# Refining a minibinder against the repressor YcgE

A surface that mixes opposite charges with nonpolar patches poses an awkward chemical problem: a side chain that suits one neighbor may repel the next. This site on YcgE, an HTH-type transcriptional repressor from Dermatophilus congolensis, is such a surface, built from helices and a loop rich in proline and serine.

Target sequence: MKIGDLALRAGVTVKALRYYESLGLLSPGRSENGYRVYSERDFLVTCEIRHLASCGIPPSRVRPFIECLDSGNEYSDDCPEAARLYEETMVEIERVMGELTRRHATLGEHLRRREERRLAAESSSLGD

Starting binder, 63 residues: MSNEDKATDLATMWPYENGDSKNFTEVQVIFLLALLSNPDEKSAIESARKEMEEKGIKFDADF

Co-folded model of the target and the binder:
């Protein structure tokens, strides 16, 4: 299939596909007219890259998953390097979750203090 | 296209310093939050760029 057909089918941009190719993750053949021709394997690899990216694993780190399958394993994450990448990504996710948790707690404290000021102002007004 | 998919696409194509996407997860979340809090994608990208600069997340300015 041509690059535009792959992009549409996999739900990615043509720019993303050229980036994946530059990383060596896709190896399209050539038509007699010189156009890039992508295989069904290229489609499946593109879907895997997109899935892993949605989980926080950048395309630049996906090669071990592809190589694991190419080594005859049933699943792309059967190899220890894939498990290590999952663990590293989870650590980064936990760091970001911690930052967001602190932001949420800070706003909660601001709301609490605001309500205390409101109640204090209402009590003073009623005391008049 | 969902804001999660848009954020992943933006983080994927982001001009990381020397192509090193070591901050990918953080950049992905920065874009997601920017998309949720801005009226359009252009404004979200500008907001995300400013937050990355404030956090010291380096990128190639010439992209």
């Amino acid at each position: 299939m041509k690059i535009g057909d792959l992009a549409l089918r996999a739900g990615v941009t043509v720019k993303a596909l050229r980036y994946y190719e530059s990383l060596g993750l896709l190896s399209p053949g050539r038509s007699e007219n010189g156009y890039r021709v992508y295989s069904e394997r290229d489609f499946l690899v593109t879907c895997e890259i997109r899935h892993l990216a949605s989980c926080g694993i950048p395309p630049s780190r996906v090669r071990p998953f592809i190589e694991c399958l190419d080594s005859g394993n049933e699943y792309s994450d059967d190899c220890p390097e894939a498990a290590r990448l999952y663990e590293e990504t989870m650590v980064e996710i936990e760091r970001v979750m911690g930052e967001l948790t602190r932001r949420h707690a800070t706003l909660g404290e601001h709301l609490r203090r605001r309500e205390e000021r409101r109640l204090a102002a209402e009590s003073s007004s009623l005391g008049d | 296209m969902s804001n999660e998919d848009k954020a992943t696409d933006l983080a994927t194509m982001w001009p990381y310093e020397n192509g090193d996407s070591k901050n990918f997860t953080e950049v992905q979340v920065i874009f997601l939050l920017a998309l949720l809090s801005n009226p359009d994608e252009k404004s979200a990208i500008e907001s995300a760029r400013k937050e990355m600069e404030e956090k010291g997340i380096k990128f190639d300015a010439d992209f």

Everything said here about structures and binding comes from computational prediction, with nothing measured. Each trial made one swap in the parent, the best design up to that point, and was compared with it.

## Trial 1: Glu26Gln

Glu26, in the binder's second helix, formed a salt bridge with target Arg95 and touched Val96, but lay near the like charges of Glu92 and Glu99. The Glu26Gln variant's predicted affinity for the target decreased. It could not be placed reliably. Glutamine keeps the shape without the charge, suggesting that the bridge outweighed the repulsion.

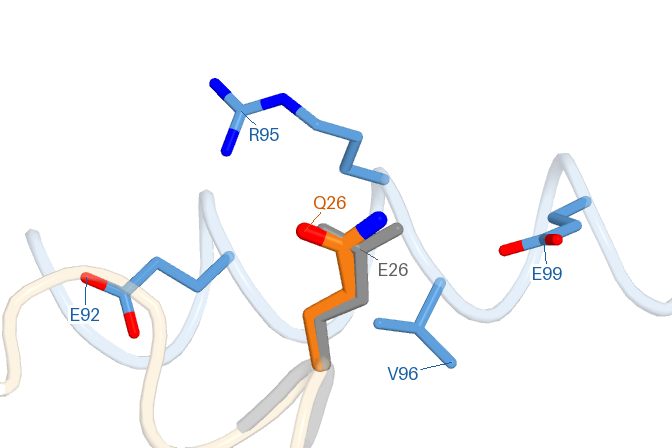
Glu26Gln beside target Glu92, Arg95, Val96 and Glu99, with the old side chain gray, the new one orange and target residues blue. Only one of the repeated predictions is pictured each time, with dashes for its possible hydrogen bonds; the description keeps to bonds found in a majority of the models.

## Trial 2: Phe24Tyr

Binder Phe24, also in the second helix, lay against target Ala53 and the loop from Gly56 to Pro59. Summary for Phe24Tyr: a neutral change in predicted binding. Tyrosine kept all those contacts, although binder Met13 lost touch with target Ala16. The hydroxyl apparently added little, and the parent stayed.

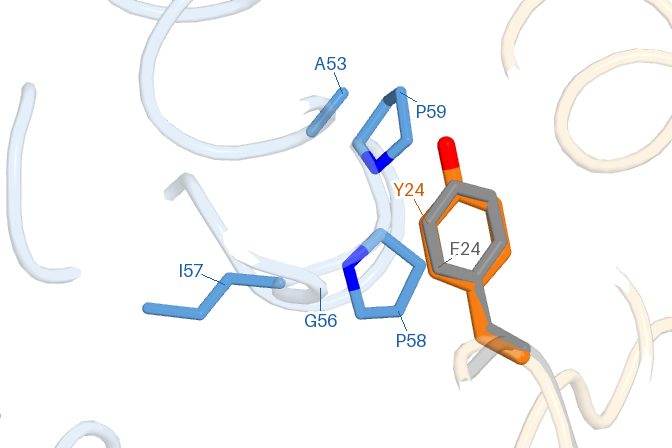
Phe24Tyr with target Ala53 and Gly56 through Pro59.

## Trial 3: Thr25Arg

Binder Thr25 hydrogen-bonded to the backbone of target Gly56 and rested against Glu92 and Ile93. Put simply, Thr25Arg was predicted to make the binder stick less tightly. Its position became uncertain; perhaps arginine was too long for a space that suited a small hydroxyl-bearing residue.

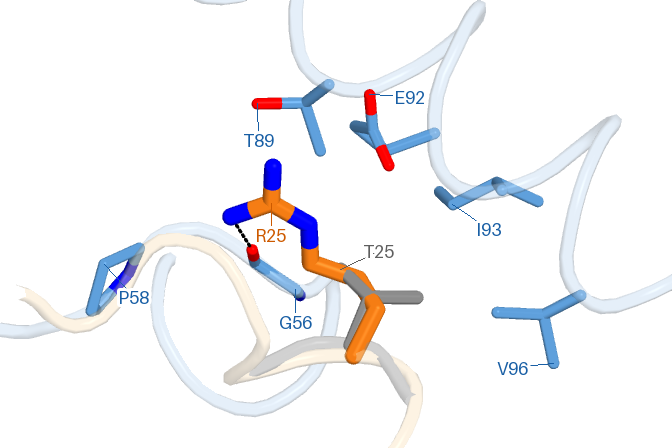
Thr25Arg near target Gly56, Glu92 and Ile93.

## Trial 4: Glu26Trp

This swap put a bulky ring in place of the binder glutamate that paired with target Arg95 and touched Val96. Glu26Trp: a worse binder in the prediction. No dependable arrangement emerged, and any extra nonpolar surface seemingly failed to repay the lost charge.

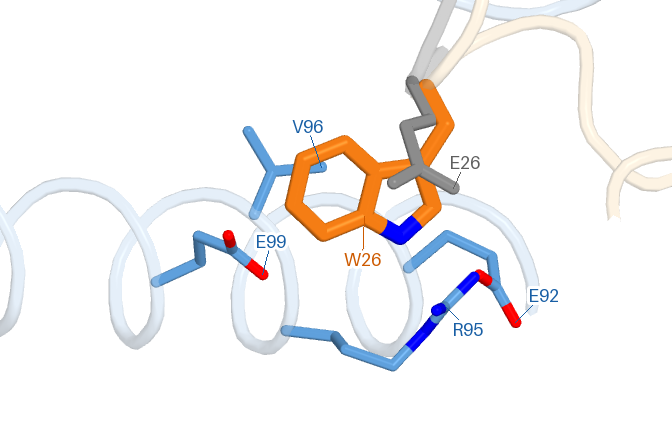
Glu26Trp among target Glu92, Arg95, Val96 and Glu99.

## Trial 5: Lys55Ser

Lys55, in the binder's third helix, made a salt bridge with target Glu99 while sitting near the positive Arg103. The Lys55Ser variant's modelled affinity was roughly maintained. Serine made no lasting contact with the target, so losing an attraction and a repulsion together may have balanced out. The parent kept its lysine.

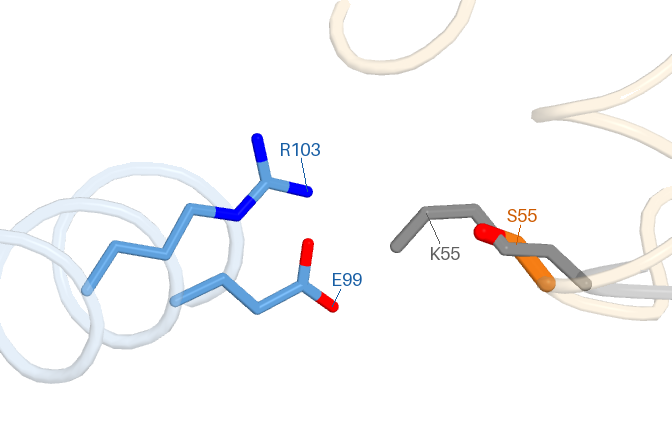
Lys55Ser with target Glu99 and Arg103.

## Trial 6: Glu26Ile

Isoleucine offered a branched hydrocarbon where binder Glu26 met target Val96 and Arg95. Summary for Glu26Ile: a large predicted setback. The complex was too uncertain to read contacts from, but isoleucine cannot form the salt bridge, a plausible part of the cost.

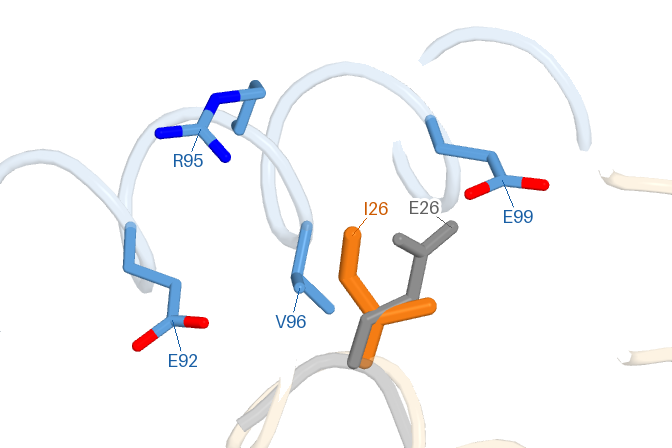
Glu26Ile near target Arg95 and Val96.

## Trial 7: Glu26Lys

Here the charge of binder Glu26 was reversed, between its target partner Arg95 and the acidic Glu92 and Glu99. Put simply, Glu26Lys was expected to make the binder stick far less tightly. Again the placement was unreliable. All four replacements removed the negative charge and all fared worse, pointing to Arg95 as the neighbor that mattered most.

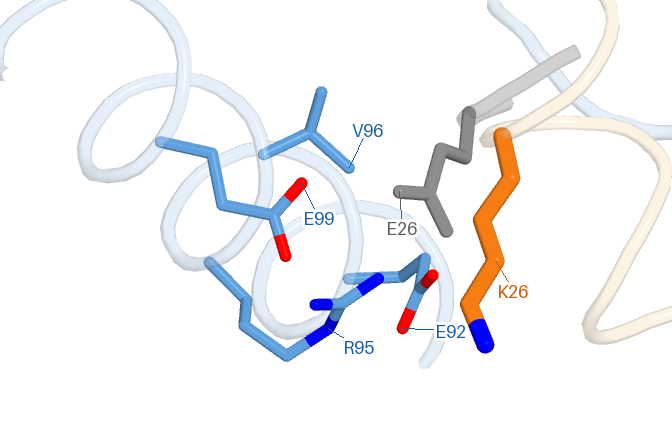
Glu26Lys among target Glu92, Arg95 and Glu99.

## Trial 8: Val29Arg

Val29, in the binder's second helix, made a nonpolar contact with target Val96. Val29Arg: a much worse binder, as computed. The prediction settled on no trustworthy complex. A long, charged side chain probably suited this small hydrophobic contact poorly.

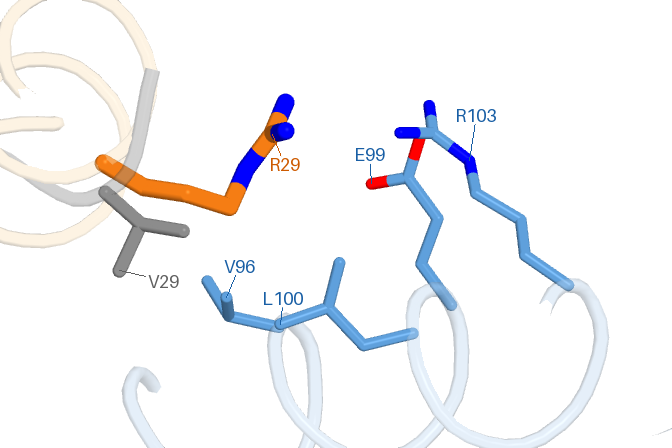
Val29Arg with target Val96, Glu99, Leu100 and Arg103.

## Trial 9: Gln28Tyr

Binder Gln28, in the same helix, hydrogen-bonded to the backbone of target Ala53. The Tyr28 variant's predicted affinity fell. How it sat on the target was unclear, though a rigid ring may have fitted less readily than flexible glutamine.

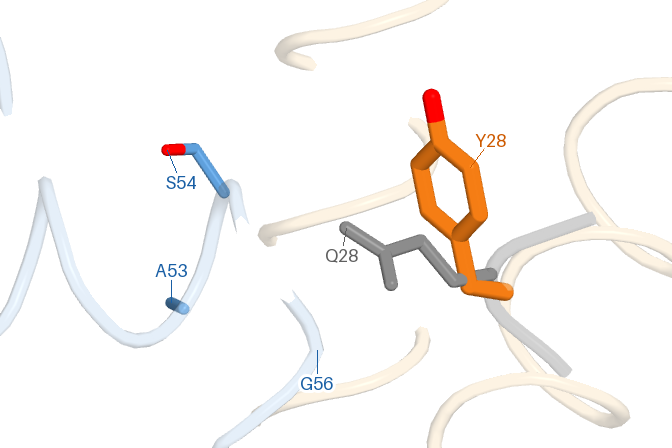
Gln28Tyr beside target Ala53, Ser54 and Gly56.

## Trial 10: Pro15Glu

Pro15, in the binder's first helix, had no consistent contact with the target. Summary for Pro15Glu: a large predicted improvement, and the variant became the parent.

The new glutamate hydrogen-bonded to target Tyr19 and to both the side chain and backbone of Ser60, while lying against Tyr19 and Pro58. Nearby, binder Tyr16 now touched target Lys15 and Tyr19, and binder Glu17 formed a salt bridge with that lysine. In exchange, binder Thr12 left target Pro59, binder Met13 left target Tyr19, and binder Ser21 lost its hydrogen bond to target Ser60.

A carboxylate can accept several hydrogen bonds at once, which likely suited this cluster of donors. Removing proline may also have let the helix settle differently.

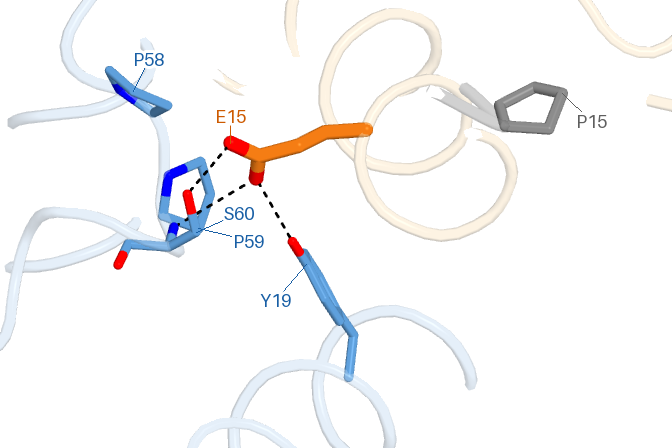
Pro15Glu near target Tyr19, Pro58 and Ser60, with the old binder laid onto the new pose.

## Trial 11: Phe24Met

In the new parent, binder Phe24 still covered target Ala53 and Gly56 through Pro59. Put simply, Phe24Met loosened the predicted grip greatly. Methionine reached only Gly56 and Pro58, and binder Glu15 lost its bond to the backbone of target Ser60. Since tyrosine had been tolerated, this patch seemed to need a broad, flat ring.

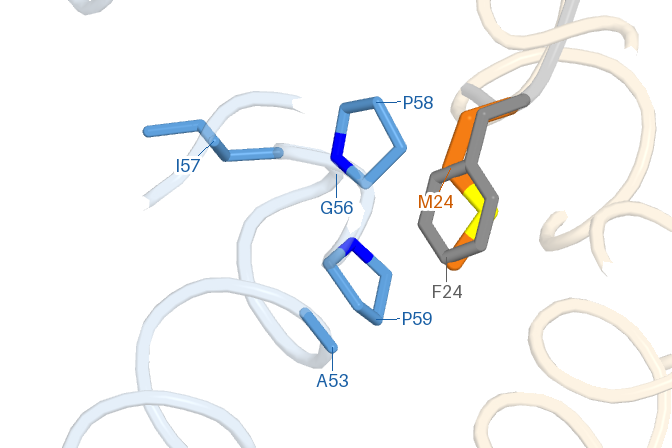
Phe24Met against target Ala53 and Gly56 through Pro59.

## Trial 12: Glu15Gln

This swap neutralized binder Glu15, which linked target Tyr19, Pro58 and Ser60. Glu15Gln: a much worse binder by prediction. Glutamine still hydrogen-bonded to Tyr19 and Ser60 but lost the backbone bond and the packing, while binder Thr25 slipped off target Glu92. An amide has one accepting oxygen to a carboxylate's two, which may explain the thinner network.

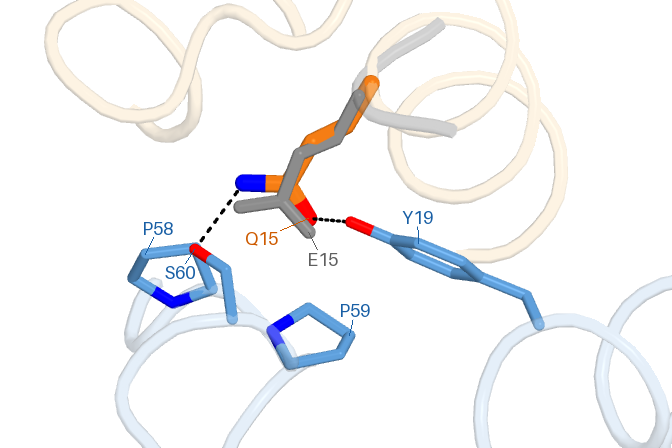
Glu15Gln with target Tyr19, Pro58 and Ser60.

## Trial 13: Glu15Tyr

An aromatic ring replaced the binder glutamate that bonded to target Tyr19 and Ser60. The Glu15Tyr variant's computed affinity decreased sharply. It had no convincing placement; presumably one hydroxyl on a bulky ring could not stand in for the carboxylate.

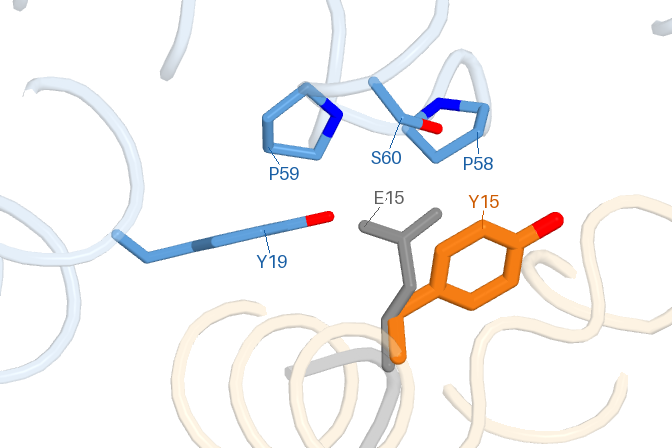
Glu15Tyr near target Tyr19, Pro58 and Ser60.

## Trial 14: Gln28Arg

Binder Gln28 still made its hydrogen bond to the backbone of target Ala53. Summary for Gln28Arg: a predicted improvement, carried forward alongside Glu15 as the new parent. Arginine gave up that bond and lay against target Ser54. It formed no salt bridge, and the contacts alone do not explain the gain.

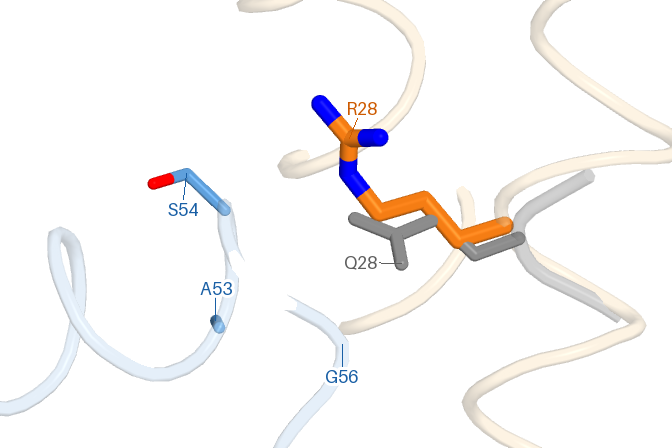
Gln28Arg beside target Ala53, Ser54 and Gly56.

## Trial 15: Glu15Val

In this parent, binder Glu15 kept its hydrogen bonds and nestled against target Tyr19, Pro58 and Ser60. Put simply, Glu15Val was predicted to make the binder stick much less tightly. Valine only grazed Tyr19, binder Ser21 lost contact with target Arg61, and binder Phe24 with target Pro59. A short, nonpolar side chain apparently could not hold this region together.

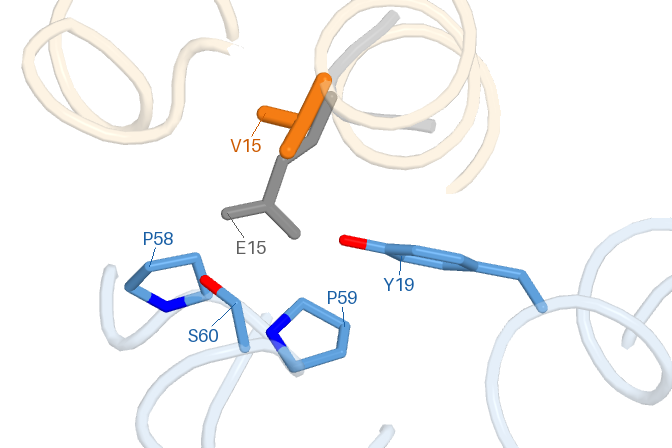
Glu15Val with target Tyr19 and Pro58 through Ser60.

## Trial 16: Arg28Tyr

Binder Arg28 rested on target Ser54 before this swap. Arg28Tyr: a far worse binder in the model. Tyrosine scarcely reached Ser54. Having now trailed both glutamine and arginine, the ring seemed less suited here than a flexible polar chain.

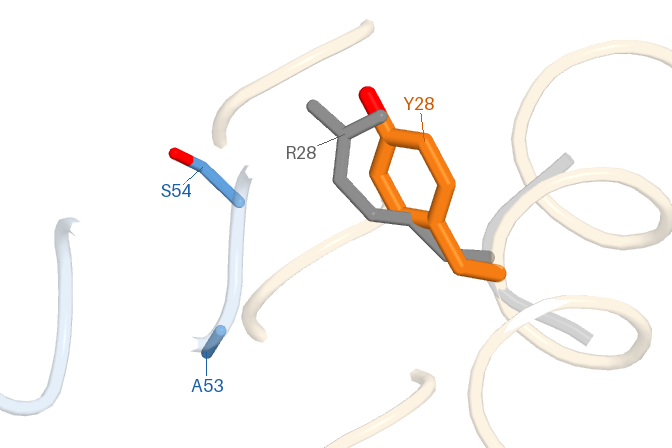
Arg28Tyr beside target Ala53 and Ser54.

## Trial 17: Glu15Met

Methionine offered similar reach to binder Glu15, which both touched and hydrogen-bonded to target Tyr19 and Ser60. The Glu15Met variant's predicted affinity dropped steeply. It lay against Tyr19 and Pro58 but made no hydrogen bonds. Glutamine had kept some bonds without the packing, and methionine the reverse, suggesting that glutamate's advantage lay in supplying both.

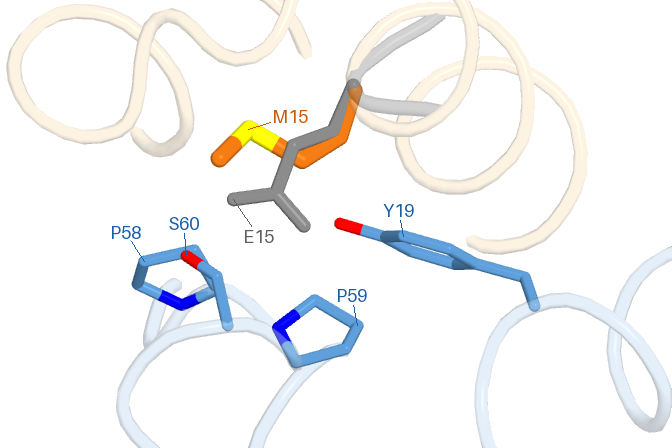
Glu15Met near target Tyr19, Pro58 and Ser60.

## The resulting design

The best design was Pro15Glu/Gln28Arg, predicted to bind far better than the starting binder, with a confidently modelled interface.

Final sequence: MSNEDKATDLATMWEYENGDSKNFTEVRVIFLLALLSNPDEKSAIESARKEMEEKGIKFDADF

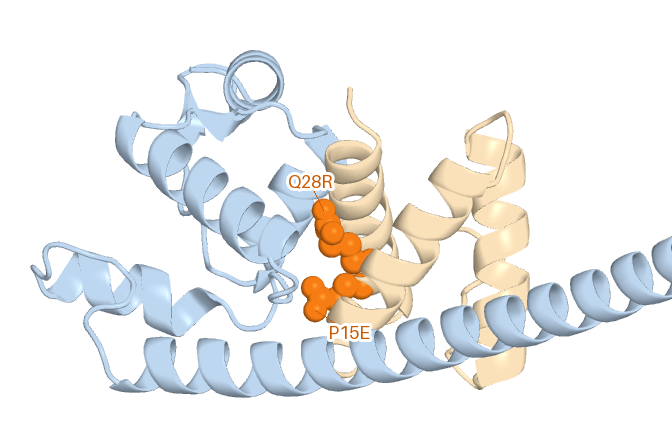
The final complex, with the target pale blue, the binder pale orange and side chains that differ from the start as orange spheres.

## What this target wants

The predictions favored three main anchors on the binder: glutamate at 15, hydrogen-bonding to target Tyr19 and Ser60; an aromatic ring at 24, covering target Ala53 and the Gly56 to Pro59 loop; and glutamate at 26, paired with target Arg95 despite the acids nearby.

Around these, they favored compact Thr25 and Val29 on the binder, each tested only against arginine, and arginine at 28 beside target Ser54. Binder Lys55 appeared dispensable. The binder's salt bridges from Asp5, Glu17 and Glu51 to target Arg50, Lys15 and Arg103, respectively, were present but never tested directly.

The swaps to avoid, by these predictions, were those that removed either anchoring carboxylate, even for its amide, took away the ring at 24, put arginine at 25 or 29, or placed tyrosine at 28.